Mutating a Minibinder Against a Weaselvirus Tail Assembly Chaperone

The target was a tail assembly chaperone from Weaselvirus, or possibly one domain of it: MIKVSEVAEEVRRLAKASPYFQYEAPGDSCKYLEEKDGERVGSCIVGQALVNLGLDKDTISKYEYESAYAVLQETCEVDSMTLLEWVDFVQDEQDAGRPWENCVFLADIKRSEDEY

The starting minibinder was: MKTEEDLYKEFMKEWKKRVKAENEKIAKYKFASDKERKAAEFAIQSMVFNALFPPYAQAVKELKAAQ

The two are predicted to dock like this:
Amino acid sequence: MIKVSEVAEEVRRLAKASPYFQYEAPGDSCKYLEEKDGERVGSCIVGQALVNLGLDKDTISKYEYESAYAVLQETCEVDSMTLLEWVDFVQDEQDAGRPWENCVFLADIKRSEDEY
Amino acid sequence: MKTEEDLYKEFMKEWKKRVKAENEKIAKYKFASDKERKAAEFAIQSMVFNALFPPYAQAVKELKAAQ
Repeated sequence: MIKVSEVAEEVRRLAKASPYFQYEAPGDSCKYLEEKDGERVGSCIVGQALVNLGLDKDTISKYEYESAYAVLQETCEVDSMTLLEWVDFVQDEQDAGRPWENCVFLADIKRSEDEY
Repeated sequence: MKTEEDLYKEFMKEWKKRVKAENEKIAKYKFASDKERKAAEFAIQSMVFNALFPPYAQAVKELKAAQ
């Protein structure tokens, strides 16, 4: 079973690989999957992380337009509530249009404040 | 020896410092709405990040090149 800590690590890796990327969320929330050349692939940063970690795409598709908080609670081992909230925050900032490295940075700022 | 983590913590500290100073400046202004005040705060966070990220990224690049 995929761990939330593994999702957070993959999200960070994706953001560091494309730090200036700005995801265009359809409407008010991201899509986890999209079609590219007839194949379903990860779309938003969380969707890409889940696909890269091997979560079944039919399972992911059940949660389209659900928060990362909800998806990870239902599909992953929650080994850290702090990291669950961290991933959810990254998704929110991505959906607001911030570049990926900025999203991760702000999530790290928020996490550092919550640990006091 | 400075690590990549040390550089990131310094970046975070400087970002927090700069954002706090800018937020104190806008606290003196009368915004037309709460929405406009929050938009200004969002813009400040992005502006400060954009100013501080390139020198941070360059420092990380130089650290990795020295390894």

All structures and binding outcomes described here were computed, and none was measured.

The first design put leucine in place of Tyr8, which sat in the binder's first helix, lay against target Phe105 and Asp108, and hydrogen-bonded to that aspartate. According to the prediction, the variant bound far worse than its parent, the starting sequence, which was retained. No reliable binding geometry emerged. Leucine has neither a ring nor a hydroxyl, so it probably gave up both packing and the hydrogen bond.

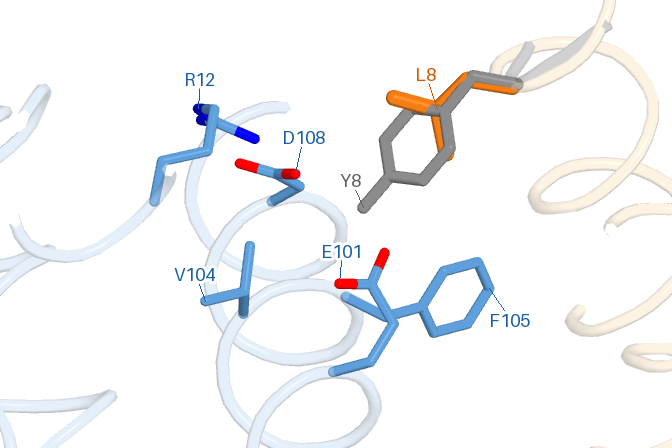
Leucine (orange) in place of Tyr8 (gray), overlaid on the parent's pose, with target residues including Phe105 and Asp108 in blue. Each close-up shows one of several predicted models, with close polar atoms joined by dashes; the text follows the consensus of the predictions, so the two can differ.

The second design put isoleucine in place of the same Tyr8, opposite target Phe105 and Asp108. In silico, affinity declined steeply, and the parent was kept. The binder could not be placed with confidence. Isoleucine shares leucine's limitations, which suggested that hydrophobicity alone was not enough here.

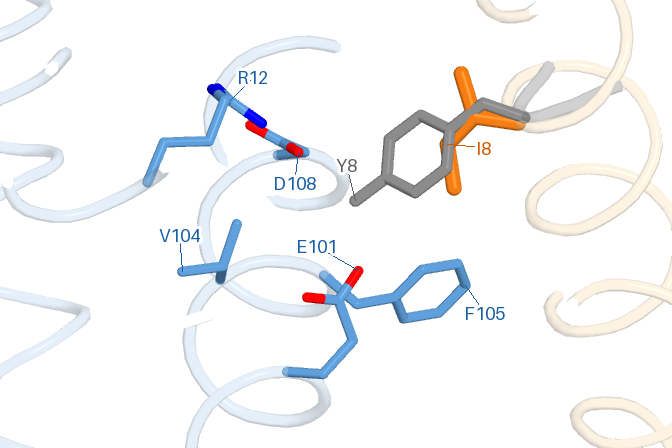
Isoleucine in place of Tyr8, overlaid on the parent's pose near target Phe105 and Asp108.

The third design combined leucine in place of Glu4, threonine in place of Tyr8, and leucine in place of Phe53. In the first helix, Glu4 grazed target Lys16 and Tyr8 met target Phe105 and Asp108; in the second, Phe53 rested on target Pro19, Tyr20 and Glu101. In short, binding was likely far worse, and all three mutations were dropped. There was no dependable model of the complex. Removing two aromatic rings may have cost too much packing, but no single mutation could be blamed.

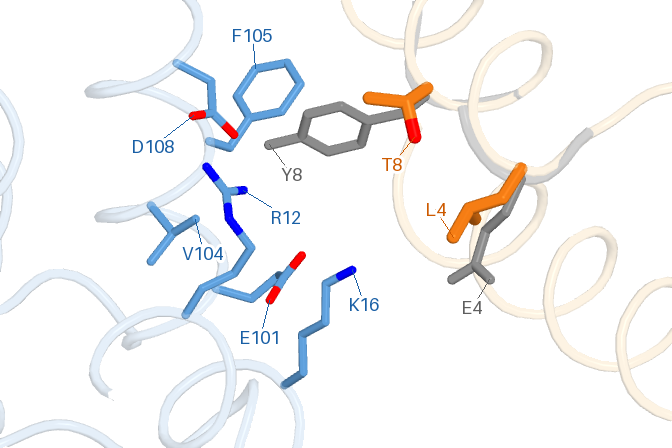
Threonine in place of Tyr8 and leucine in place of Glu4, overlaid on the parent's pose near target Lys16, Phe105 and Asp108.

Next came asparagine in place of Gln45, a second-helix residue hydrogen-bonded to target Arg98. The variant was predicted to bind far worse than the parent and was set aside. Its position on the target was uncertain. Asparagine carries the same amide on a side chain one carbon shorter, so it may have fallen short of the arginine.

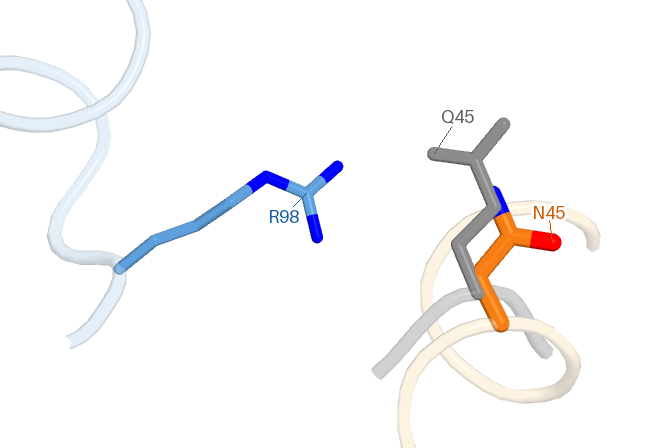
Asparagine in place of Gln45, overlaid on the parent's pose beside target Arg98.

The fifth design had arginine in place of Phe42, aspartate in place of Ser46, and tyrosine in place of Phe49, all in the second helix. Phe42 had covered target Ala96 and Arg98, Ser46 had hydrogen-bonded to that arginine, and Phe49 had touched target Glu101, Asn102 and Phe105. Computed affinity improved greatly, and this design became the parent.

Binder Arg42 formed a salt bridge with target Glu93 and lay against target Arg98 despite their like charges. Binder Asp46 formed a salt bridge with the same Arg98, perhaps easing that repulsion. Binder Tyr49 remained against target Asn102 and Phe105 and added a hydrogen bond to the asparagine's backbone. Better polar pairing plausibly explained the gain, although the credit belonged to the three mutations as a group.

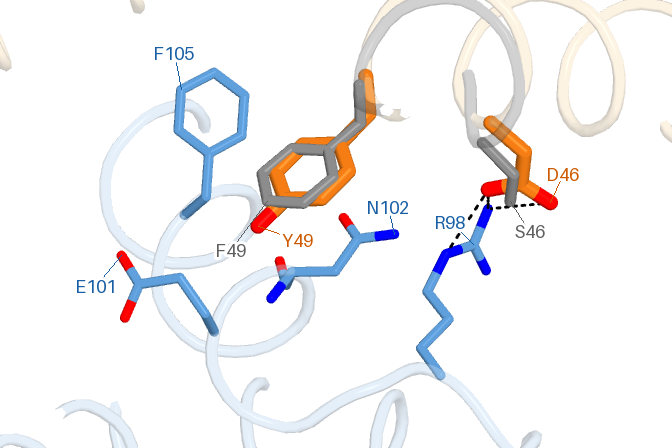
Tyrosine in place of Phe49 and aspartate in place of Ser46, with target Arg98, Glu101, Asn102 and Phe105.

The sixth design put lysine in place of Tyr8, leucine in place of Phe11, and lysine in place of Gln45. Both first-helix rings had touched target Phe105, Tyr8 had also bonded to target Asp108, and Gln45 only brushed target Arg98 in this parent. The likely result was far worse binding, so the parent stood. No convincing complex was obtained. Lost aromatic packing and extra positive charge near target Arg98 were possible causes that could not be separated.

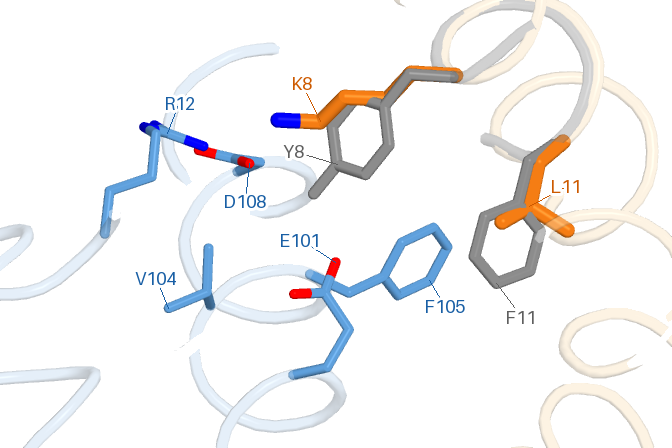
Lysine in place of Tyr8 and leucine in place of Phe11, overlaid on the parent's pose near target Phe105 and Asp108.

The seventh design put glutamine in place of Arg42, which paired with target Glu93 and leaned on target Arg98. According to the prediction, it bound worse than the parent, and arginine stayed. Glutamine lay against target Arg98 and hydrogen-bonded to it, but the salt bridge was gone. That bridge was apparently worth more than a new hydrogen bond and relief from charge repulsion.

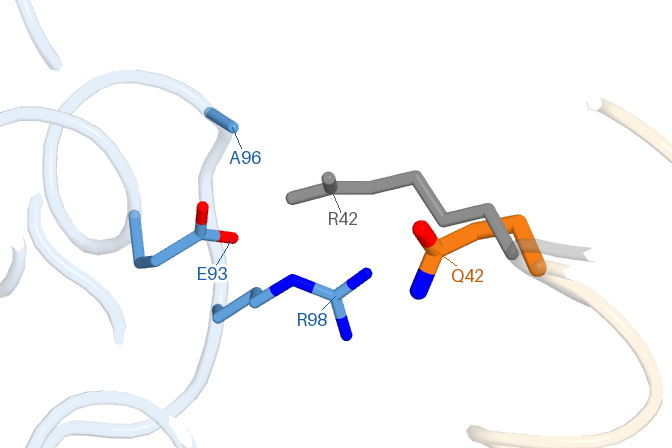
Glutamine in place of Arg42, with target Glu93, Ala96 and Arg98.

The eighth design put arginine in place of Phe11, whose ring met target Phe105. In silico, affinity fell far below that of the parent, which was kept. The arginine made only glancing contact with target Phe105. Elsewhere, binder Glu4 lost a salt bridge to target Lys16, and binder Phe53 traded target Tyr20 and Glu101 for Phe105. These scattered changes suggested that the binder had shifted into a poorer fit.

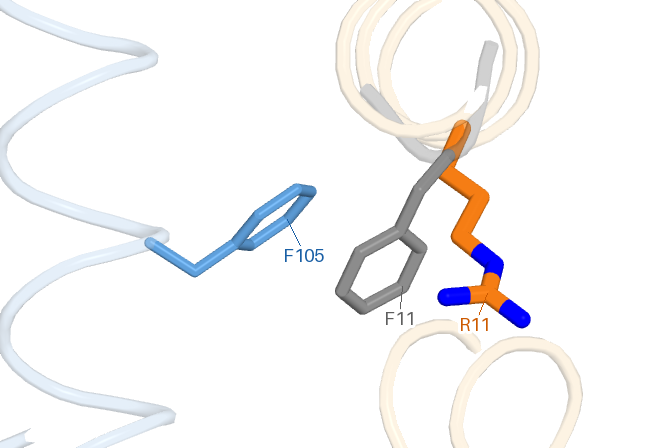
Arginine in place of Phe11, with target Phe105.

The ninth design put phenylalanine in place of Glu4, the parent's salt-bridge partner for target Lys16. In brief, far weaker binding was likely, and the mutation was discarded. The modelled arrangement was too uncertain to interpret. An uncharged ring cannot form a salt bridge, so the lost charge pair was a reasonable explanation.

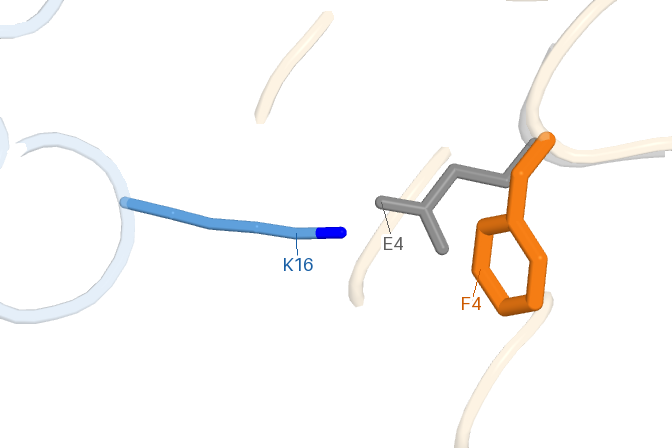
Phenylalanine in place of Glu4, overlaid on the parent's pose beside target Lys16.

The tenth design put proline in place of Tyr49, which touched target Asn102 and Phe105 and bonded to the former's backbone. Predicted binding was far worse than the parent's, and tyrosine was retained. No trustworthy pose resulted. Proline lacks the amide hydrogen that a helix needs, so it probably distorted the second helix as well as removing the ring's contacts.

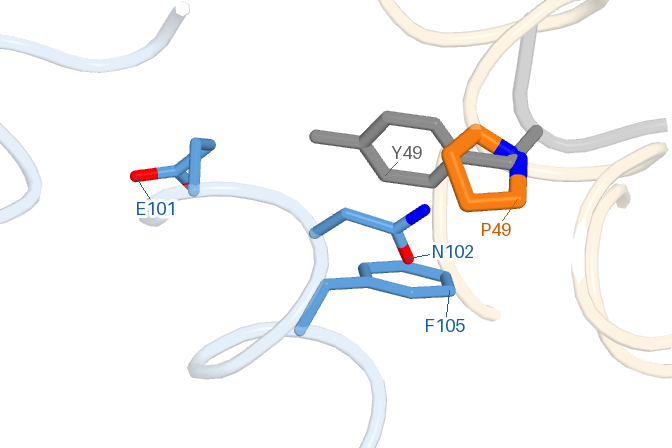
Proline in place of Tyr49, overlaid on the parent's pose near target Glu101, Asn102 and Phe105.

The eleventh design put isoleucine in place of Met12, which stretched from the first helix across target Phe105, Asp108 and Ile109. Modelled affinity declined sharply, leaving the parent unchanged. Of those partners, isoleucine reached only Phe105, and binder Lys16 lost its hydrogen bond to target Ser112. A short, branched side chain seemed unable to cover the surface spanned by flexible methionine.

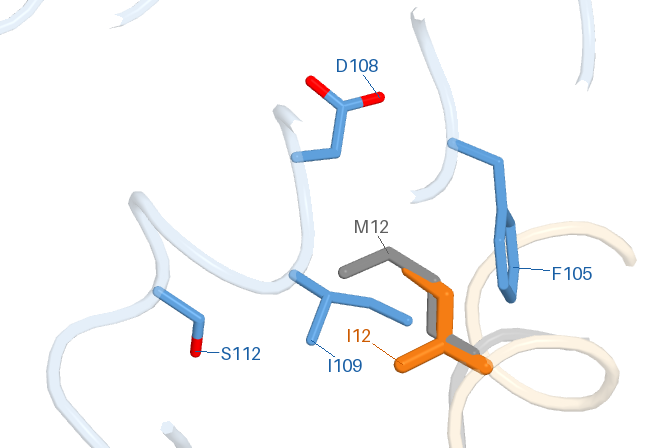
Isoleucine in place of Met12, with target Phe105, Asp108, Ile109 and Ser112.

The twelfth design put leucine in place of Ala57, a second-helix residue with no consistent target contact. The verdict was likely better binding, and this design became the parent. Leucine lightly touched target Tyr20, while binder Phe53 regained contact with target Pro19. The larger side chain probably extended the hydrophobic surface facing this target loop and helped seat the neighboring ring.

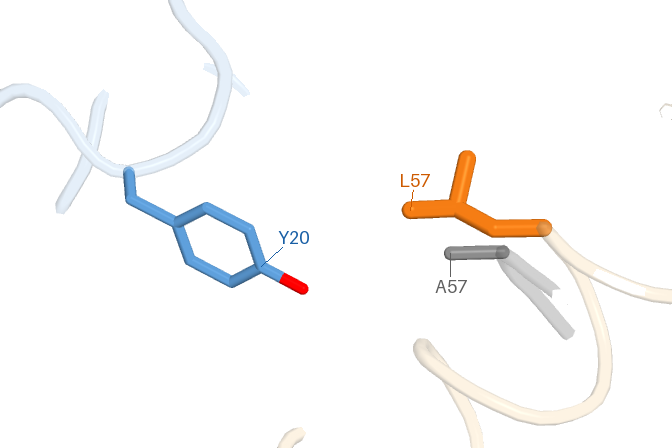
Leucine in place of Ala57, with target Tyr20.

The thirteenth design put asparagine in place of Met12, which still spanned target Phe105, Asp108 and Ile109. The variant was predicted to bind far worse than the new parent and was not kept. It had no well-defined placement. As with isoleucine, insufficient reach was a likely cause, here compounded by a polar amide facing largely hydrophobic partners.

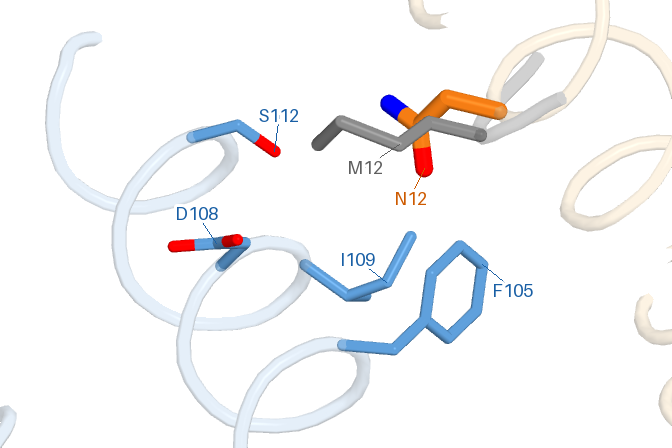
Asparagine in place of Met12, overlaid on the parent's pose near target Phe105, Asp108 and Ile109.

The fourteenth design put glutamate in place of Asp46, which formed a salt bridge with target Arg98. In silico, affinity dropped far below the parent's, so aspartate remained. The new contacts could not be read reliably. Because the charge was unchanged, the extra carbon may have misplaced the carboxylate or crowded the interface.

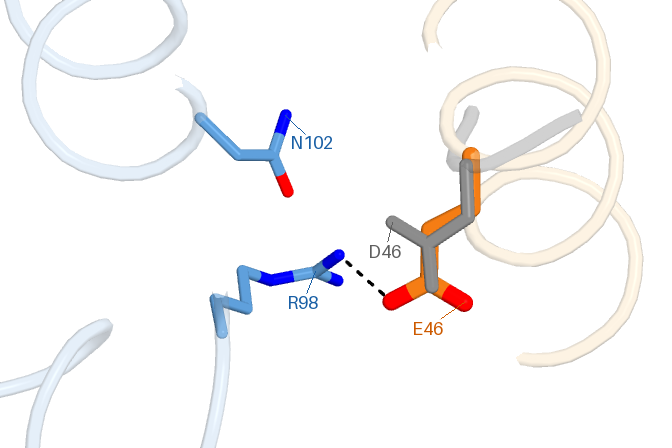
Glutamate in place of Asp46, with target Arg98 and Asn102.

The fifteenth design put arginine in place of Phe11, still resting on target Phe105, in the current parent. In short, binding was likely better, and the variant became the parent. Arginine stayed against target Phe105 and formed a salt bridge with target Glu101, which also gained a hydrogen bond from binder Tyr49. Its long side chain apparently supplied both packing and charge pairing.

The same mutation had been predicted to do great harm in the eighth design, which differed only in lacking Leu57. That leucine may have steadied the binder so that arginine could reach the glutamate, although the contacts did not establish a mechanism.

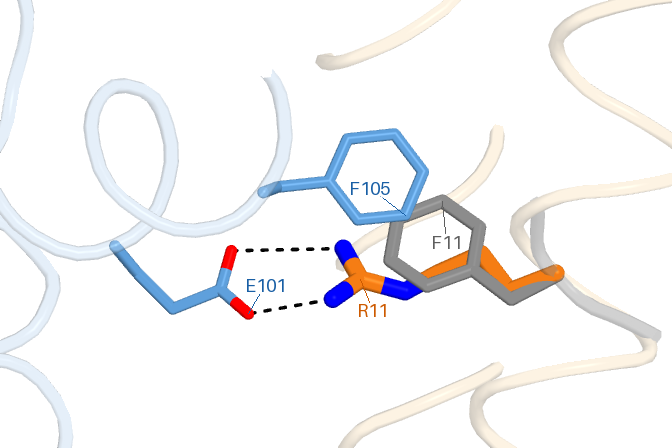
Arginine in place of Phe11, with target Glu101 and Phe105.

The sixteenth design put tyrosine in place of Trp15, a first-helix residue lying over target Phe105, Leu106 and Ile109. According to the prediction, it bound about as well as the parent, which was retained. Tyrosine touched the same residues, suggesting that either aromatic side chain could cover this hydrophobic patch.

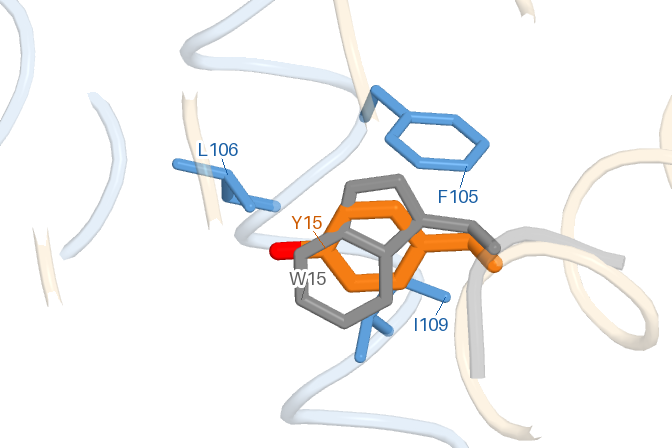
Tyrosine in place of Trp15, with target Phe105, Leu106 and Ile109.

The best design overall was the fifteenth, which carried Arg11, Arg42, Asp46, Tyr49 and Leu57. Its interface was modelled with confidence, and it was predicted to bind far better than the starting minibinder.

Its sequence was: MKTEEDLYKERMKEWKKRVKAENEKIAKYKFASDKERKAAERAIQDMVYNALFPPYLQAVKELKAAQ

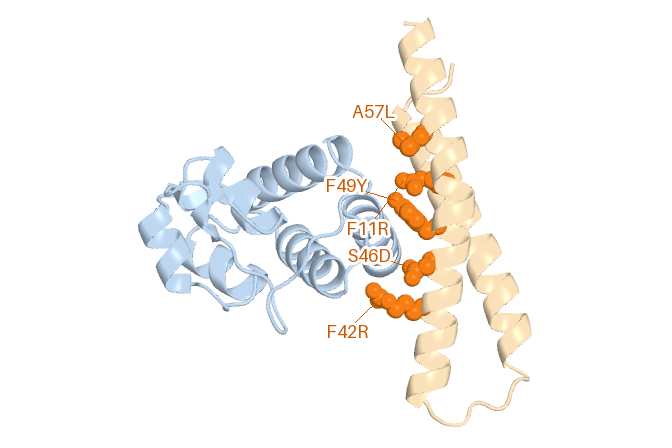
The whole final complex, with the target pale blue, the binder pale orange, and side chains that differ from the start as orange spheres.

Taken together, the predictions favored a binder that covered target Phe105 and its helical neighbors with large side chains. On the binder, this meant tyrosine at position 8 to bond with target Asp108, long, flexible methionine at 12, and tryptophan or tyrosine at 15. Binder Tyr49 combined packing with hydrogen bonds to target Glu101 and Asn102, while binder Phe53 and Leu57 offered a hydrophobic face to the target loop at Pro19 and Tyr20.

Around this core, the predictions favored polar partners of suitable charge and length: Glu4 for target Lys16, Arg42 for target Glu93, Gln45 and Asp46 for target Arg98, and Arg11 for target Glu101, provided binder Leu57 was present. They disfavored aliphatic replacements for binder Tyr8, shorter side chains at 12, proline at 49, removal of the charges at 4 or 42, and even a one-carbon shortening at 45 or lengthening at 46.